Scientist: The target is a catechol 2,3-dioxygenase-like lactoylglutathione lyase family enzyme from Streptomyces.

Target sequence: MYGRHHIRIARPSGDLAAAERFWVDGLGMDVLHRTPAPPPDGPGEPPAAGDGGNALLMAGWPDAGWHLEFAHDPRDPVAPVPTEEDLLVIYLDGPVPADLVGRLEECGGTRVTARNPYWETWGVTVEDPDGYRLVLSTRGWPGGGARAGTDTGSGTDTGSGSGTG

Starting binder: DFLSQLTPKERRRFEQMVREWGPDPTPEELAFLAGAFARWLARIAREAGDEERASRYEQLHRRFREAFEEAYRQTGDERYREFLEHM

Here is the predicted structure of the unmutated complex.
Amino acid sequence: MYGRHHIRIARPSGDLAAAERFWVDGLGMDVLHRTPAPPPDGPGEPPAAGDGGNALLMAGWPDAGWHLEFAHDPRDPVAPVPTEEDLLVIYLDGPVPADLVGRLEECGGTRVTARNPYWETWGVTVEDPDGYRLVLSTRGWPGGGARAGTDTGSGTDTGSGSGTG
Amino acid sequence: DFLSQLTPKERRRFEQMVREWGPDPTPEELAFLAGAFARWLARIAREAGDEERASRYEQLHRRFREAFEEAYRQTGDERYREFLEHM
Repeated sequence: MYGRHHIRIARPSGDLAAAERFWVDGLGMDVLHRTPAPPPDGPGEPPAAGDGGNALLMAGWPDAGWHLEFAHDPRDPVAPVPTEEDLLVIYLDGPVPADLVGRLEECGGTRVTARNPYWETWGVTVEDPDGYRLVLSTRGWPGGGARAGTDTGSGTDTGSGSGTG
Repeated sequence: DFLSQLTPKERRRFEQMVREWGPDPTPEELAFLAGAFARWLARIAREAGDEERASRYEQLHRRFREAFEEAYRQTGDERYREFLEHM
């Protein structure tokens, strides 16, 4: 039941314009929603109407069951601190498009070597400007789509669902 | 032979990769995993500035890759081409 509900993955960002360049211009997501930052505080200035001080970028695909939300409050910022094992994995069930990693890098991303060689064997890992890791996996879900020389229907199509760790 | 070229930590990581692959890998599957692992080690070593280790691991990866290229050339078996796409 819960797996059919829409998923929002919310993250702090240090620079929403940079995040938009990576996820929208680079990866090809749509902007689903933006909320501007409130004006700077000043003596006697009324509170800005809106979402309570956060600038927001929501990026994704309109007919997907999930999207990303990046939040930034310049008055009280939260620094992004992802680890190398905090991954967003997209299972492509096929090769990584030849120009995609280059485009992501032109859009502020950095190709990195995954900490777990599993992700390097079956994919490419790119960090966004905040250090969040996108894995473009050549495998399909449930696993095995690009597995060379093996039966894709066997119980060996991937390690466990948490095969990263 | 391949394992003798790994540090103990690298060997443990490779053994984990083999376990994640599945039970009873064929010799070709083991060679594939070794080639893919050597490529990964070369990237890690280069990022750490250890160009000598990076070169050694790249040479090792190339030897595995060349063996699969030759096997594909001799047999036409698409399994070898599929291995090469991920190596």

Colleague: All structures and outcomes here come from computation, not from experiment.

Scientist: The first round puts glycine in place of the binder's Met17 and Glu20, in helix 1. Met17 grazes the target's Thr121, and Glu20 its Thr158 and Gly159. Good or bad for predicted binding?

Colleague: Neither, so the starting design remains the incumbent. The variant has no reliable pose, but those light contacts probably contribute little.

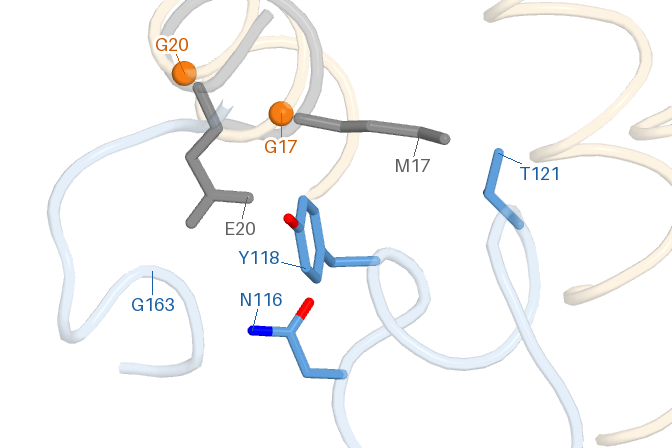
Glycine in place of Met17 and Glu20, overlaid on the earlier pose near target Asn116, Tyr118 and Thr121, with old side chains gray, new ones orange and target residues blue. Only one of the repeated predictions is pictured each time, with dashes for its possible hydrogen bonds; the discussion ignores those that don't recur across predictions.

Scientist: Next, histidine in place of Glu20 and glutamine in place of His86. In helix 4, His86 rests against the target's Trp122 and hydrogen-bonds to Thr138. Which way does this push predicted binding?

Colleague: Nowhere; the incumbent stays. In a shifted pose, His20 meets the target's Tyr118, Gln86 hydrogen-bonds to Trp122, and the binder's Met17 reaches Pro117. Gains may offset losses.

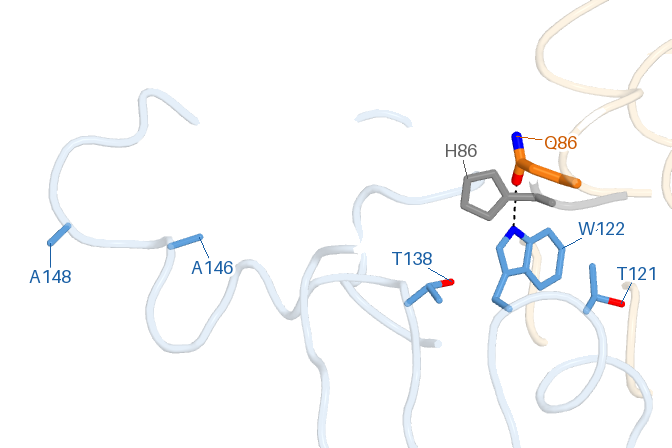
Glutamine in place of His86, near target Trp122 and Thr138.

Scientist: Now tyrosine in place of Arg13, and proline in place of Phe83. Arg13 hydrogen-bonds to the backbone of the target's Arg115, close to its like charge, while Phe83 brushes Ala148 and Gly149. Weaker or stronger in the model?

Colleague: Neither, and neither change is kept. The pose is uncertain, though relief from charge repulsion might balance a lost hydrogen bond.

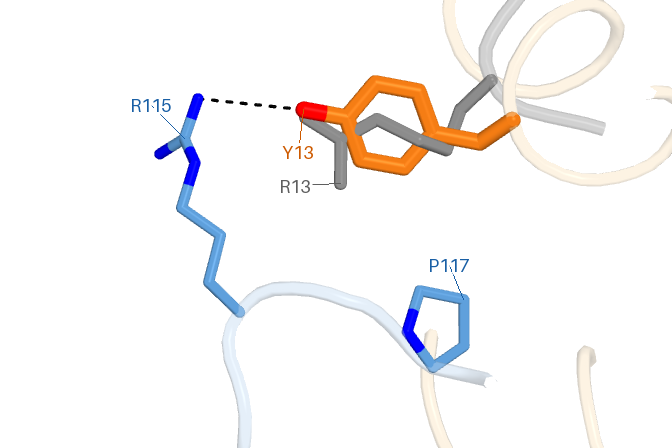
Tyrosine in place of Arg13, near target Arg115 and Pro117.

Scientist: Imagine the incumbent with tyrosine in place of Arg79, which only skims the target's Gly149 from helix 4. How would its predicted affinity compare?

Colleague: Roughly unchanged, so arginine stays. The pose moves and Tyr79 finds no lasting contact, suggesting a peripheral position.

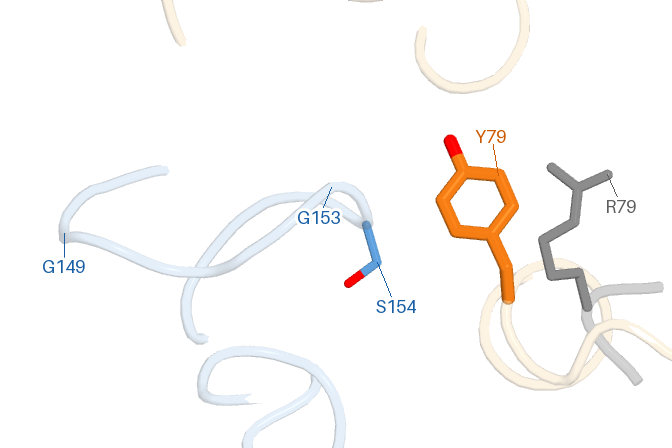
Tyrosine in place of Arg79, near target Gly149, Gly153 and Ser154.

Scientist: In helix 2, Glu47 hydrogen-bonds to the target's Thr113. Does predicted binding survive tyrosine in place of Glu47 intact?

Colleague: No, it weakens, and the change is dropped. With no dependable pose, I can only infer that a carboxylate suits this loop threonine better than a bulky ring does.

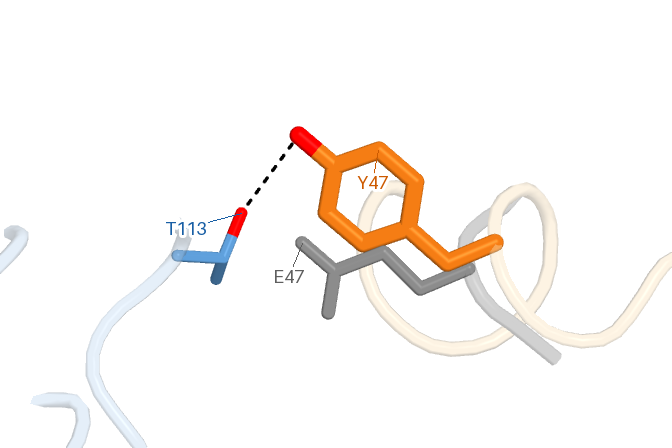
Tyrosine in place of Glu47, beside target Thr113.

Scientist: The binder's Arg43 forms a salt bridge with the target's Glu120, lies against Thr113 and sits near the positive Arg111. Is tyrosine in place of Arg43 good or bad in the model?

Colleague: Bad, so Arg43 stays. The variant can't be placed confidently. Tyrosine cannot form the salt bridge, but its rigid ring could equally be a poor fit here.

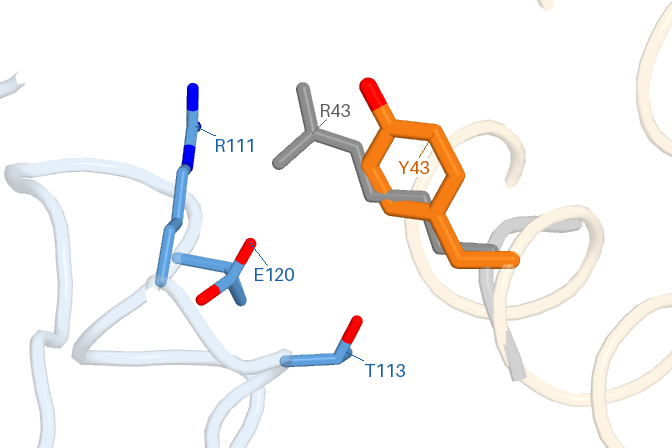
Tyrosine in place of Arg43, near target Arg111, Thr113 and Glu120.

Scientist: Then phenylalanine in place of both Leu33 and Trp40, in helix 2. Leu33 grazes the target's Trp122; Trp40 covers Pro117 and Glu120 and hydrogen-bonds to the Ala114 backbone. In which direction does computed binding move?

Colleague: It stays put, as does the incumbent. Phe33 packs against Trp122, and Phe40 against Thr113, Pro117 and Glu120, without the hydrogen bond. As the pose shifts, the binder's Met17 gains Pro117 and its Glu20 bonds to Asn116. A smaller aromatic seems workable, though these gains may hide a cost.

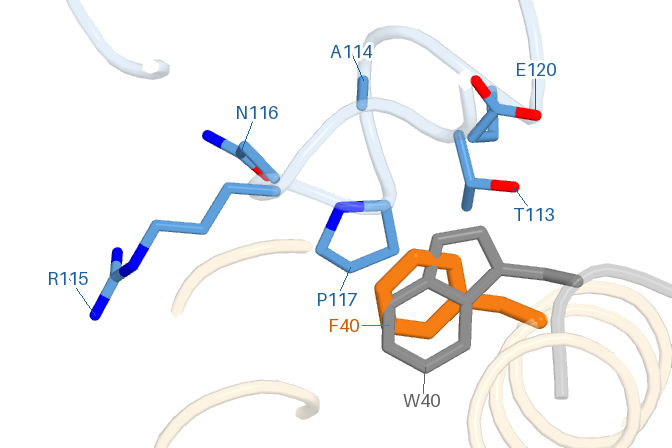
Phenylalanine in place of Trp40, near target Thr113, Ala114, Pro117 and Glu120.

Scientist: What about glutamate in place of Arg43, the partner of the target's Glu120, with histidine in place of the lightly engaged Arg79? Weaker or stronger, as predicted?

Colleague: Neither, so both are left behind. The pose shifts, Glu43 just brushes Thr113, and His79 holds no contact. The salt bridge looks dispensable, perhaps because repulsion from the target's Arg111 goes with it. Tyrosine's trouble at 43 may therefore be shape.

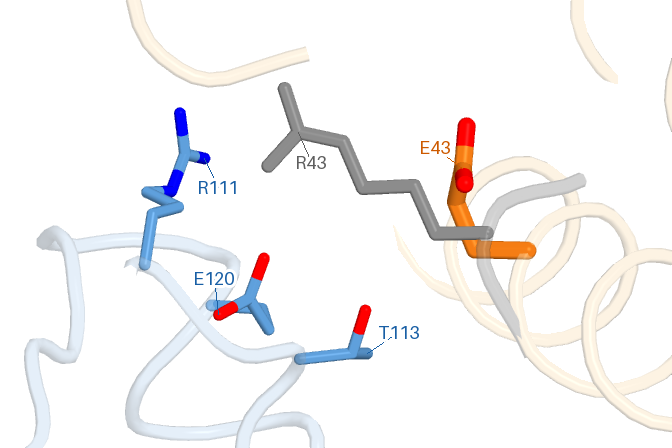
Glutamate in place of Arg43, near target Arg111, Thr113 and Glu120.

Scientist: Picture tyrosine in place of Met17, which makes only glancing contact with the target's Thr121. How would the expected affinity compare?

Colleague: Higher, and this becomes the incumbent. Tyr17 packs against Pro117, Tyr118 and Thr121 and hydrogen-bonds to Thr121, while the binder's Leu33 settles against Trp122. The ring probably covers helical surface that methionine left unused, with a hydroxyl suited to the threonine.

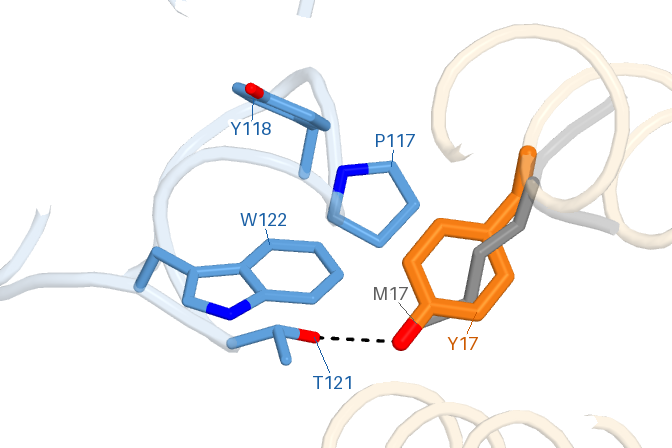
Tyrosine in place of Met17, near target Pro117, Tyr118, Thr121 and Trp122.

Scientist: Next come asparagine in place of Trp21, which leans on the target's Trp122 and Arg147 from helix 1, and threonine in place of Ile44, which leans on Thr113 from helix 2. Does modelled binding survive intact?

Colleague: Yes, and it improves greatly, so both join Tyr17 in the incumbent. Asn21 lies against Tyr118 and hydrogen-bonds to Trp122, Thr44 hardly reaches Thr113, and Leu33 loses its packing as the pose shifts. A compact amide may fit between the target's two rings better, but the credit belongs to the pair of changes.

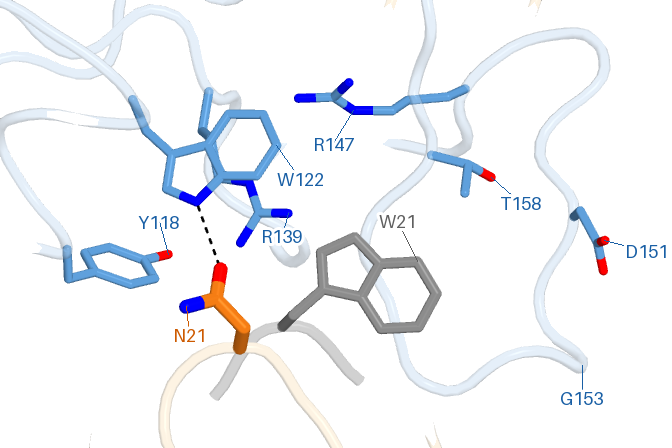
Asparagine in place of Trp21, near target Tyr118, Trp122 and Arg147.

Scientist: Now tyrosine in place of that Asn21, and glycine in place of Trp40, which spans the target's Ala114, Pro117 and Glu120. Good or bad for predicted binding?

Colleague: Very bad; the incumbent stands. No trustworthy pose emerges. Glycine removes a broad packing surface and can loosen a helix, while tyrosine returns bulk to 21. Either or both could be responsible.

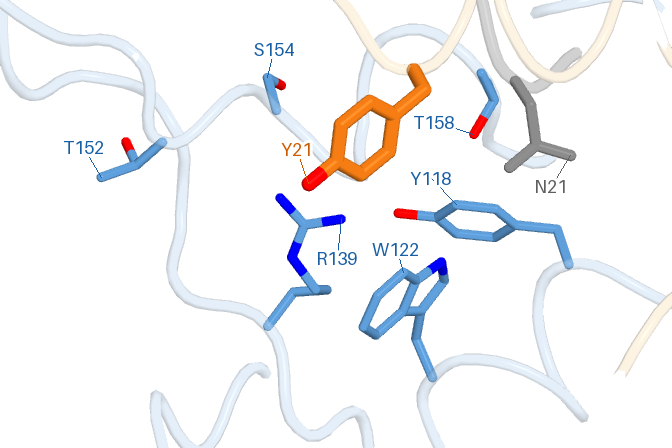
Tyrosine in place of Asn21, near target Tyr118 and Trp122.

Scientist: Arg79 now has no stable contact with the target. Where does glutamine in place of Arg79 push computed binding?

Colleague: Nowhere, and it isn't kept. Gln79 also stays clear of the target, consistent with the earlier changes there.

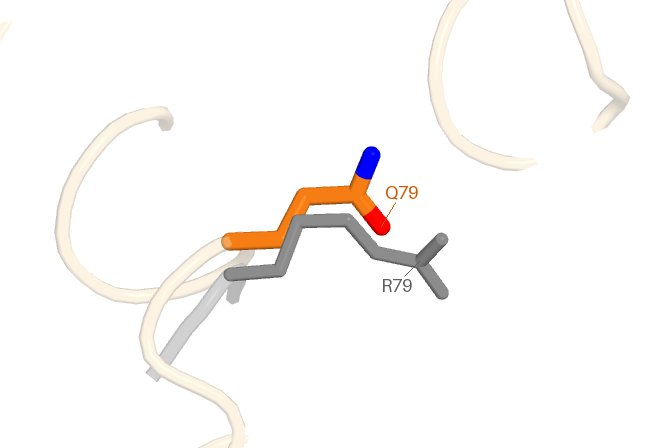
Glutamine in place of Arg79, with no target residue close enough to draw.

Scientist: And glutamine in place of Glu85, another helix 4 residue without a steady partner? Weaker or stronger in the prediction?

Colleague: Neither, so Glu85 stays. The pose shifts, but Gln85 finds no partner either, so this charge seems to matter little.

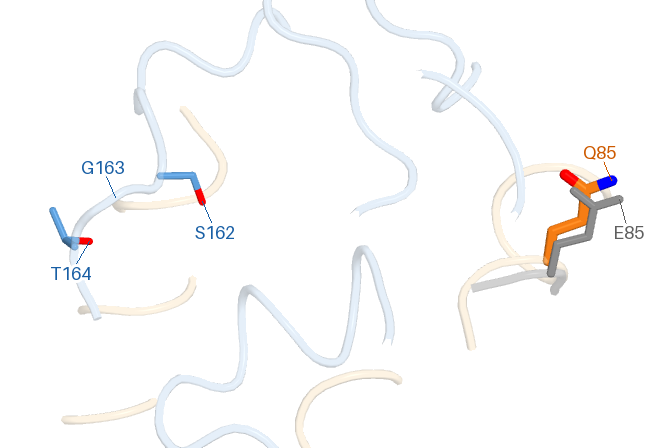
Glutamine in place of Glu85, near target Ser162, Gly163 and Thr164.

Scientist: Suppose glutamate goes in place of both Lys9 in helix 1 and Ala34 in helix 2, neither in steady contact with the target. How would predicted affinity compare?

Colleague: Higher, and both enter the incumbent. The pose shifts, yet neither glutamate engages the target, so the contacts don't explain the gain.

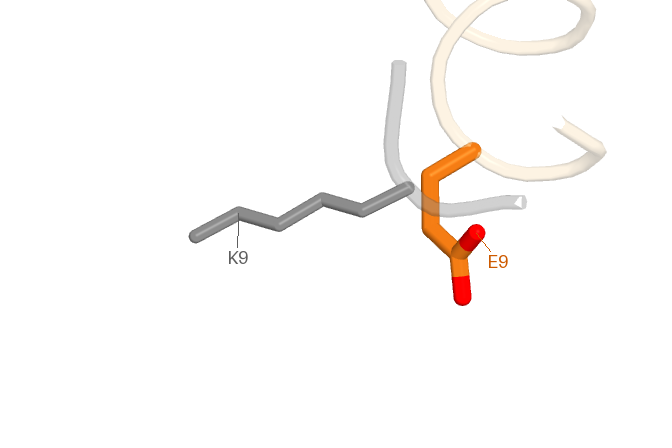
Glutamate in place of Lys9, with no target residue close enough to draw.

Scientist: Take asparagine in place of Glu20, which now hydrogen-bonds to the target's Asn116, and glutamine in place of His86, which still meets Trp122 and Thr138. Does predicted binding come through intact?

Colleague: No, it weakens, and the incumbent holds. Gln86 preserves both contacts and the binder's Tyr17 gains packing on Thr121, but Asn20 only brushes Asn116, Tyr118 and Ser162. The lost hydrogen bond is a plausible cause, since Glu20 lacked it when earlier replacements were tolerated, though neither change is isolated.

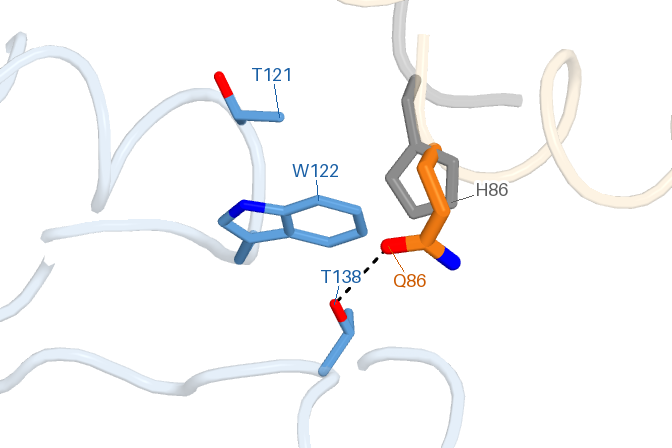
Glutamine in place of His86, near target Thr121, Trp122 and Thr138.

Scientist: Which design is best overall?

Colleague: The one carrying Glu9, Tyr17, Asn21, Glu34 and Thr44. It is predicted to bind far better than the start, with a confidently modelled interface.

Final binder: DFLSQLTPEERRRFEQYVRENGPDPTPEELAFLEGAFARWLARTAREAGDEERASRYEQLHRRFREAFEEAYRQTGDERYREFLEHM

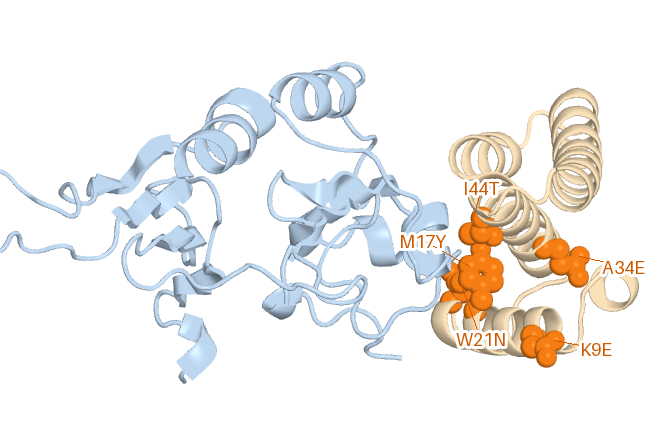
The final complex, with the target pale blue, the binder pale orange and side chains that differ from the start as orange spheres.

Scientist: So what does this target want from a binder?

Colleague: The predictions favor covering its helical patch from Pro117 to Trp122 with rings and well-placed polar groups. On binder helix 1, that means tyrosine at 17 against Pro117, Tyr118 and Thr121, glutamate at 20 reaching Asn116, and a small amide at 21 bonding to Trp122, favored together with Thr44.

On helix 2, they favor an aromatic at 40 over Pro117 and Glu120, and glutamate at 47 for Thr113. The binder's Phe32, Ala36 and Phe37 add nonpolar packing and Arg39 bonds to the Glu120 backbone, though none was varied. Histidine or glutamine at 86 can reach Trp122 and Thr138. Glu9 and Glu34 help as a pair for unclear reasons, while 79 and 85 seem to matter little.

The predictions argue against tyrosine at 43 or 47, tyrosine at 21 combined with glycine at 40, and asparagine at 20 combined with glutamine at 86.